Mutating an antibody Fv against a LamG domain-containing protein

Target, from a LamG domain-containing protein: MEFWVKKDKIQWNDGLIEVLVNLTSKNKNGSIFIVKDSDNKLKFFHVLLGKGRTNVELDVSDLSSSETHHIAATWSVSKKETALYIDGGKKIAKSKIKY

Starting Fv, numbered sequentially along each chain: VH: QVQLVQSGAEVKKPGASVKVSCKASGYDFTRADISWVRQAPGQGLEWMGVIYTSGSTEYAQKLQGRVTMTTDTSTSTAYMELRSLRSDDTAVYYCARDQGVGMDVWGQGTTVTVSS VL: DIQMTQSPSSLSASVGDRVTITCRASEDIDTKLSWYQQKPGKAPKLLIYAAVPSHTGVPSRFSGSGSGTDFTLTISSLQPEDFATYYCQQYDSLPTFGQGTKLEIK

Folding the sequences together gives this model.
């Protein structure tokens, strides 16, 4: 999944929580969250009910709030990997799926 | 370094008022709300109310009419005043930075004892 | 007001155990639920917000799940420092807390 956060929509370094994505499947078997937490990290949570969860995070405290930023989050069961990308890969984090 | 520091313990008689202060540091005070939560001895947490960054307030229904919450942005300080005190108002009173989705920073608590 | 009912009210468990605490809302609150840990004599600490995401500094053994009316906090491998009382709180309307769950370590 991917999206743009337009300039002036969010303060990346304010130490406050912003929930950017909160999606639960219709059968409630899975959930996806993308949040900026109070530690000024962007966090991607991928959760399967009864199986487990995987999260990956990036420090975003240095992103300019006056610029538009691109966010991409991917997960692959076959590769057993979750990933978070900012601005086409200028910032990247990956984590192993543990379920 | 985000911190909320509350005023000291108070002992009050029934019918009196108490005003607890909560001084914030380490963040932009104008960017997050302040909630107040109390806890009677041996009891659970009870939400009392919130003061929004706009200065607007919402109070728990049982406290409506007895509580006033204010802020002073020049000193980054929130205040909670509880009037017409009674013995069941004996509790630890907490202020907390309220982000809507959660109260992520809490003051150390202020013990208020109401005894005849 | 939305009522929050926690279960169990208390439990004892051993270090290394998997512990599950549940919270039920009196009406659908979507995912607008947070979990707090409180140790004796200390202020509460935010663990989980929006039912699932963990707050910064929270150990990975803590996880939240649920939506609608039924929510769960799980500690996958209990540690001695997890002795505390745990509270859920809804924020779909005027906030209300559950009554708390006291976790004792054997």
């Amino acid at each position: 999944m991917e999206f743009w956060v337009k300039k002036d929509k969010i303060q990346w370094n304010d130490g406050l929580i912003e929930v950017l994505v909160n999606l639960t499947s219709k059968n409630k078997n899975g959930s996806i969250f993308i949040v900026k937490d109070s530690d000024n990290k962007l966090k991607f949570f991928h959760v399967l009910l009864g199986k487990g969860r995987t999260n990956v995070e990036l420090d975003v405290s240095d992103l300019s709030s006056s610029e538009t930023h691109h966010i991409a989050a991917t997960w692959s069961v076959s590769k057993k990997e979750t990933a978070l990308y900012i601005d086409g890969g200028k910032k990247i984090a990956k984590s192993k799926i543990k379920y | 370094q985000v911190q909320l520091v509350q005023s000291g313990a108070e002992v009050k008689k029934p019918g009196a008022s108490v005003k607890v202060s909560c001084k914030a540091s380490g963040y932009d005070f104008t960017r997050a709300d302040i909630s107040w939560v109390r806890q009677a001895p041996g009891q659970g947490l009870e939400w009392m109310g919130v003061i929004y960054t706009s200065g607007s307030t919402e109070y728990a229904q049982k406290l409506q009419g007895r509580v006033t919450m204010t802020t002073d942005t020049s000193t980054s300080t929130a205040y909670m005043e509880l009037r017409s005190l009674r013995s069941d108002d004996t509790a630890v009173y907490y202020c907390a930075r309220d982000q809507g989705v959660g109260m992520d920073v809490w003051g150390q608590g202020t013990t208020v004892t109401v005894s005849s | 007001d939305i009522q929050m009912t926690q279960s169990p009210s208390s439990l004892s468990a051993s270090v290394g155990d998997r512990v599950t605490i549940t919270c039920r809302a009196s009406e659908d609150i979507d995912t607008k639920l947070s979990w707090y840990q409180q140790k004796p004599g200390k202020a509460p600490k935010l663990l989980i917000y929006a039912a699932v995401p963990s707050h910064t500094g929270v150990p990975s053994r803590f996880s939240g799940s649920g939506s609608g009316t039924d929510f769960t906090l799980t500690i996958s491998s209990l540690q001695p420092e997890d002795f505390a009382t745990y509270y859920c709180q809804q924020y779909d309307s005027l906030p209300t807390f559950g009554q708390g769950t006291k976790l004792e370590i054997k």

All structures and outcomes here are computed predictions, not measurements.

1. Light-chain P53T replaces a CDR-L2 proline that rests against target F33, V35 and F45. The mutation is predicted to impair binding severely. The mutant cannot be placed reliably on the target, but a polar threonine probably suits this hydrophobic patch less well than the compact proline ring. The starting Fv remains the working design.

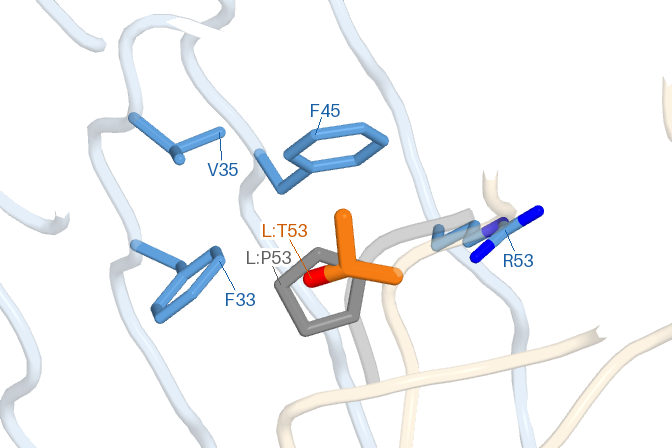
Light-chain P53T, with the old side chain gray, the new one orange, and target F33, V35, F45 and R53 blue. Throughout, dashed lines are the polar contacts of just the one model drawn; some don't hold up in repeat predictions, and the text doesn't count them.

2. Heavy-chain R31Y changes a CDR-H1 arginine that touches target Q11 and forms a salt bridge with target D14. This mutant is predicted to bind more loosely and is set aside. Its binding geometry is uncertain, though the lost charge is a likely cause, since neutral tyrosine cannot form a salt bridge.

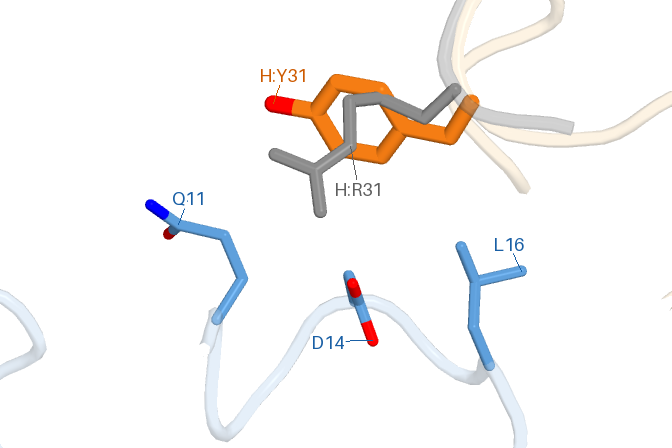
Heavy-chain R31Y with target Q11, D14 and L16.

3. Heavy-chain Q99F comes with light-chain T31N. The CDR-H3 glutamine lies against target L16 and I17 and hydrogen-bonds to the latter's backbone, while the CDR-L1 threonine hydrogen-bonds to target N22. With both mutations, the complex is expected to be far less stable, and neither is kept. No dependable structure emerges. Phenylalanine cannot supply glutamine's hydrogen bond, but either mutation could be responsible.

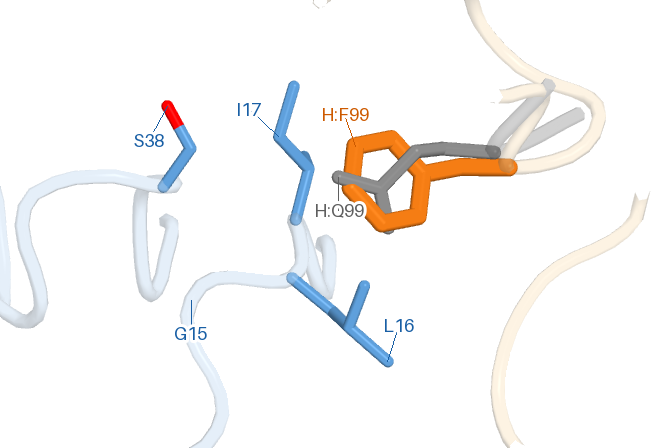
Heavy-chain Q99F with target G15, L16, I17 and S38.

4. Light-chain Y49R and T56I are made together. The framework tyrosine contacts target I17 and V35 and hydrogen-bonds to target D37. The CDR-L2 threonine hydrogen-bonds to target D39 and, through its own backbone, to D37. In this mutant, predicted recognition is poorer than in the working design, so the pair is dropped. The new contacts are unresolved, and this comparison cannot separate the two effects.

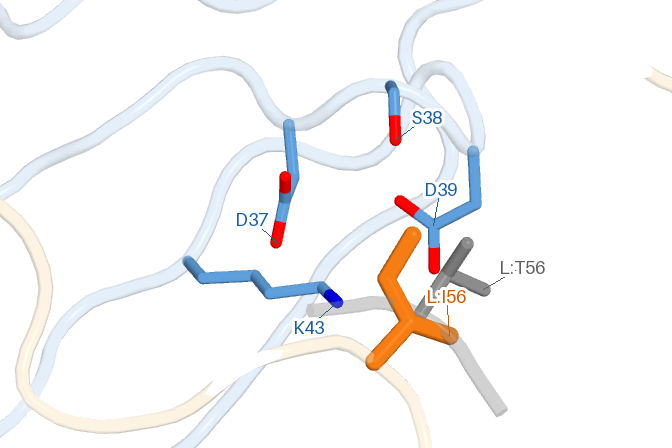
Light-chain T56I with target D37, S38, D39 and K43.

5. Light-chain P53S puts serine in place of the proline lying on target F33, V35 and F45. It greatly weakens predicted affinity, and proline stays. The model offers no trustworthy arrangement, but serine presumably covers the nonpolar patch poorly and may loosen a loop that proline restrains.

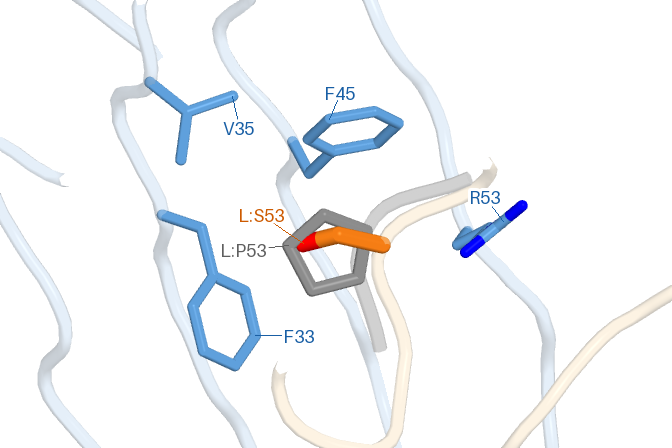
Light-chain P53S with target F33, V35, F45 and R53.

6. Heavy-chain A32S accompanies light-chain D92N. The CDR-H1 alanine only grazes target L16, and the CDR-L3 aspartate has no lasting target contact. The pair is predicted to improve binding, and both join the working design. Neither new residue adds a contact. Elsewhere, light-chain V52 gains target V47, while heavy-chain R31 loses target Q11. These shifts do not clearly explain the gain, and neither mutation can be credited alone.

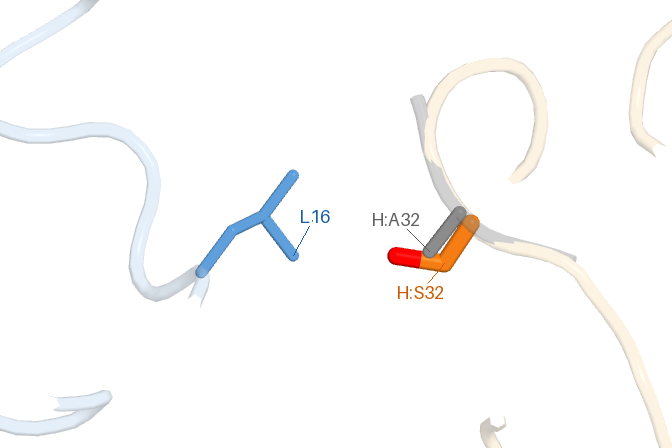
Heavy-chain A32S with target L16.

7. Light-chain T31Y replaces the threonine that hydrogen-bonds to target N22. The mutant is predicted to bind much more loosely and is discarded. Its position on the target is unclear, but the long aromatic side chain probably cannot put its hydroxyl where threonine's sits.

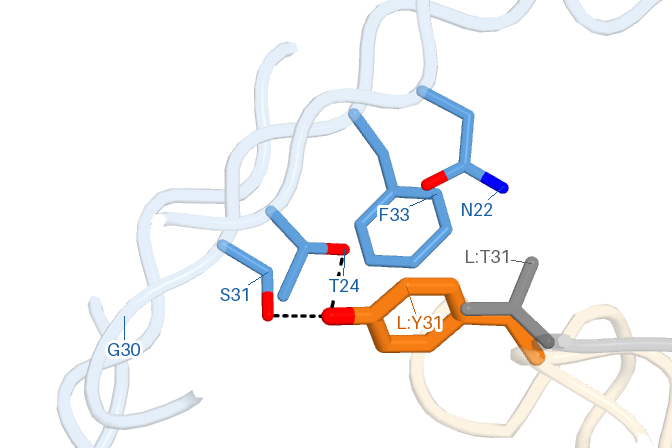
Light-chain T31Y with target N22, T24, G30, S31 and F33.

8. Heavy-chain Y52K changes a CDR-H2 tyrosine that makes no consistent contact with the target. With lysine here, the complex is expected to be more stable, and the mutation is carried forward. Lysine finds no steady partner either, and light-chain V52 loses its contact with target V47. The contacts do not account for the improvement.

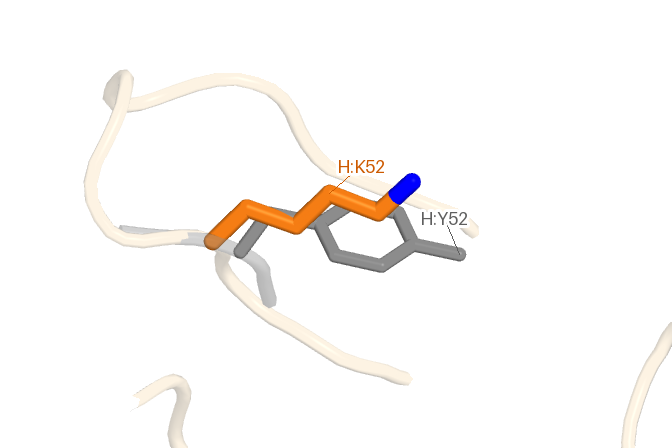
Heavy-chain Y52K, with no target residue near enough to be drawn.

9. Light-chain P53M substitutes methionine for the proline spanning target F33, V35 and F45. Predicted recognition is poorer than in the working design, which keeps proline. Methionine reaches only F45 of the three, and heavy-chain R97 and light-chain T56 lose their hydrogen bonds to the target. Light-chain T31 and A50 gain contact with target F33, and light-chain D28 forms a salt bridge with target K28, apparently without compensating. Proline's shape therefore seems to matter as well as its nonpolar character.

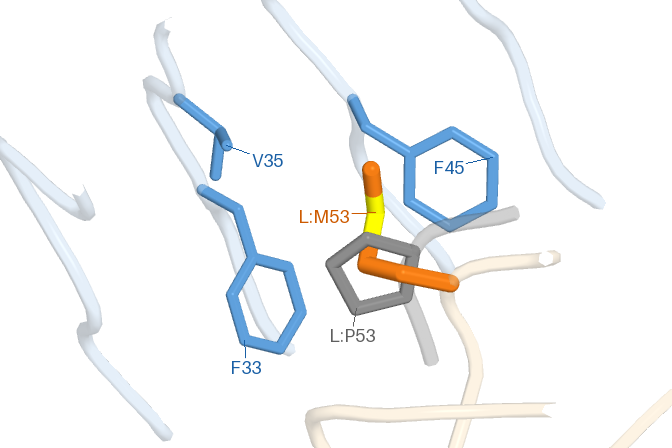
Light-chain P53M with target F33, V35 and F45.

10. Heavy-chain S32Y is paired with light-chain T56V. The serine brushes target L16, and the threonine hydrogen-bonds to target D37 and D39. Together the mutations are predicted to impair binding severely, and neither is retained. Tyrosine lies against target G15 and L16 and bonds to the backbone of D14 and G15, while heavy-chain Q99 takes over from heavy-chain R97 in bonding to that glycine. Valine still touches target D39 but loses both hydrogen bonds. The lost bonds may outweigh the new ones, though neither mutation is tested alone.

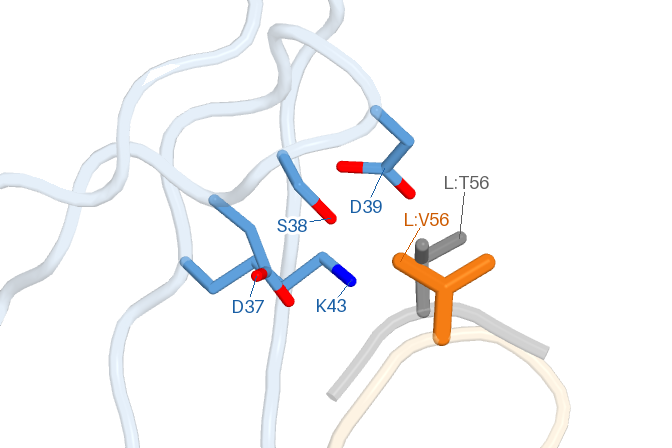
Light-chain T56V with target D37, S38, D39 and K43.

11. Heavy-chain R97I removes a CDR-H3 arginine that hydrogen-bonds to the backbone of target G15 and leans on target L16. The mutant is predicted to bind far more loosely, so arginine stays. No reliable complex is obtained. Isoleucine is shorter and has no side-chain donor, which plausibly costs the hold on this target loop.

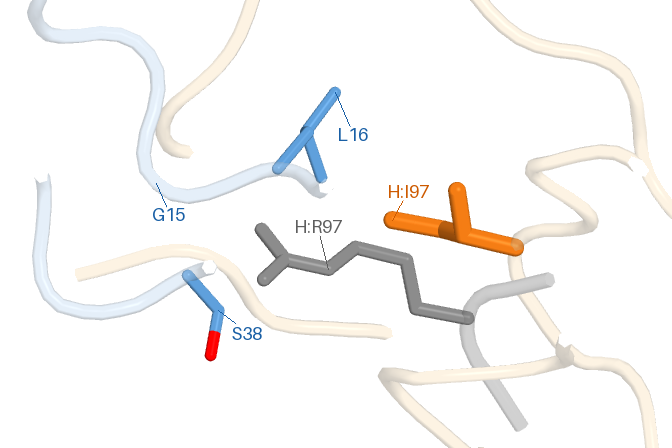
Heavy-chain R97I with target G15, L16 and S38.

12. Light-chain Y49R, now alone, replaces the tyrosine contacting target I17, V35 and D37. The complex is expected to be about as stable as before, and the working design keeps tyrosine. Arginine touches target F33 and forms a salt bridge with D37, but approaches the target's positively charged K43. Light-chain V52 and P53 lose target F33 and V35 respectively, while light-chain D28 pairs with target K28. Heavy-chain V101 shifts from target I17 to V19, and heavy-chain D104 picks up I17. Gains and losses seem to cancel. This casts suspicion on light-chain T56I in mutant 4, although the background has since changed.

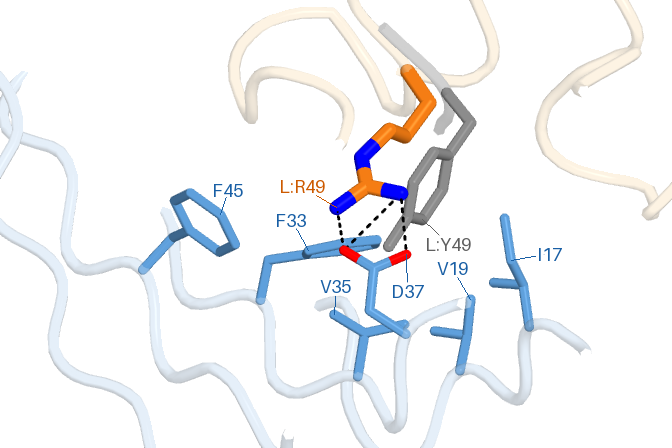
Light-chain Y49R with target I17, V19, F33, V35, D37 and F45.

13. Light-chain S54T adds a methyl group to a CDR-L2 serine that hydrogen-bonds to target R53. Predicted recognition improves over the working design, which adopts the mutation. Threonine gives up that bond and only skims target D37, K43 and F45, while the backbone of light-chain S67 gains a hydrogen bond to target K28. The benefit may be indirect, through a shift in how the light chain sits.

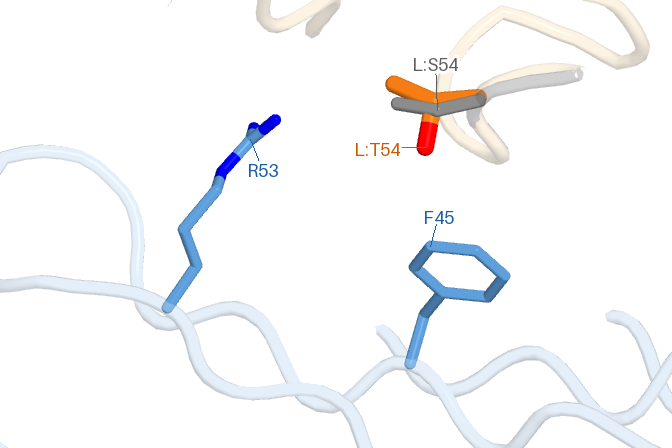
Light-chain S54T with target F45 and R53.

14. Heavy-chain D28N is combined with light-chain T31Y. The CDR-H1 aspartate has no regular target partner, and the threonine bonds to target N22. The pair weakens predicted affinity and is dropped. Asparagine also lacks a partner. Tyrosine rests against target N22 and F33 without the hydrogen bond, and light-chain Y49 loses a contact with target V19. Given mutant 7, the new tyrosine is the likelier cause.

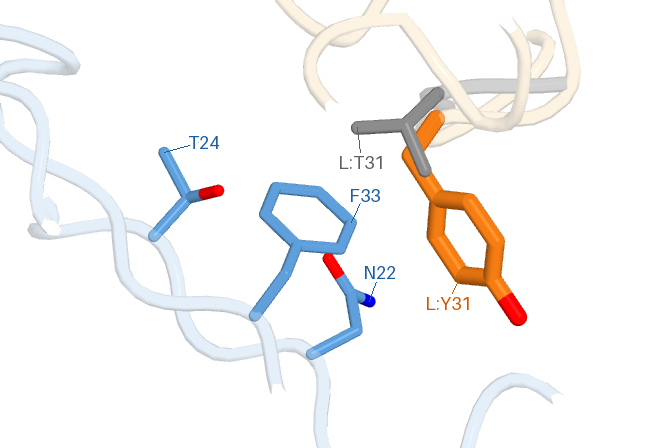
Light-chain T31Y with target N22, T24 and F33.

15. Heavy-chain T30S, at a CDR-H1 site without persistent target contact, accompanies light-chain T31Y, at the site that bonds to target N22. The pair is predicted to impair binding severely and is not kept. Serine adds no contact, tyrosine again trades the hydrogen bond for packing against target N22 and F33, and light-chain Y49 again loses target V19. Aromatic packing seems a poor substitute here, though the contacts do not explain why the loss is larger than in mutant 14.

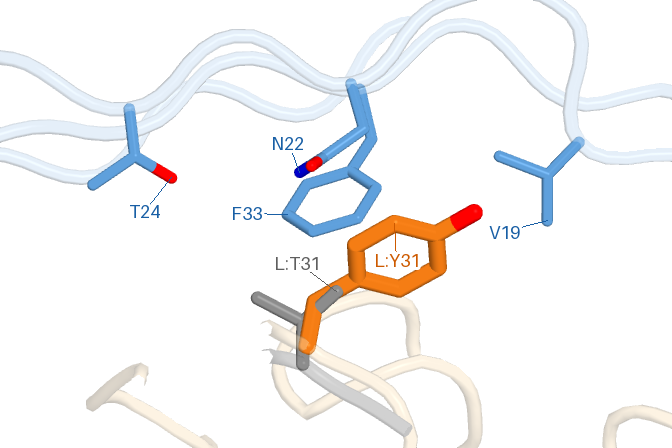
Light-chain T31Y with target V19, N22, T24 and F33.

The best design overall is mutant 13: VH: QVQLVQSGAEVKKPGASVKVSCKASGYDFTRSDISWVRQAPGQGLEWMGVIKTSGSTEYAQKLQGRVTMTTDTSTSTAYMELRSLRSDDTAVYYCARDQGVGMDVWGQGTTVTVSS VL: DIQMTQSPSSLSASVGDRVTITCRASEDIDTKLSWYQQKPGKAPKLLIYAAVPTHTGVPSRFSGSGSGTDFTLTISSLQPEDFATYYCQQYNSLPTFGQGTKLEIK

It carries heavy-chain A32S and Y52K and light-chain S54T and D92N. It is predicted to bind far better than the starting Fv, with moderate confidence in the modelled interface.

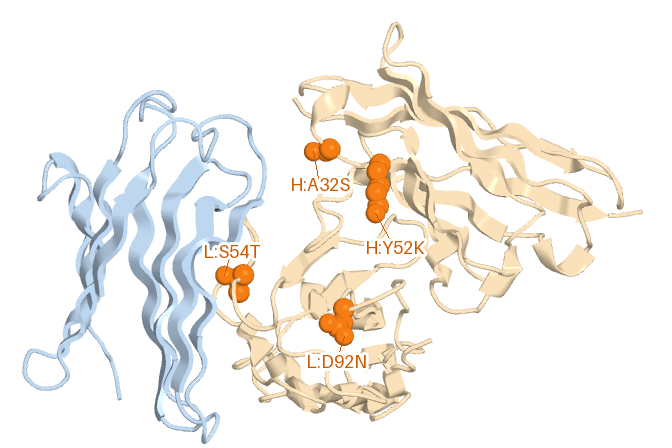
The final complex, with the target pale blue, the binder pale orange, and side chains that differ from the start as orange spheres.

Against this target, the predictions favor a compact hydrophobic contact supported by well-placed polar groups. Light-chain position 53 prefers proline over target F33, V35 and F45, while light-chain position 49 accepts tyrosine or arginine beside target D37. Light-chain T31 offers a short hydrogen-bonding side chain to target N22. Heavy-chain R31 supplies positive charge for target D14, and heavy-chain R97 a long donor for the backbone of target G15. Heavy-chain Q99, at target L16 and I17, and light-chain T56, at target D37 and D39, also appear to need their polar groups, though that evidence comes from paired mutations.

The predictions disfavor small polar residues or flexible methionine at light-chain 53, tyrosine at position 31 of either chain, and hydrophobic replacements for the polar anchors. The predicted gains come from the edge of the interface or beyond it, with the central residues left in place.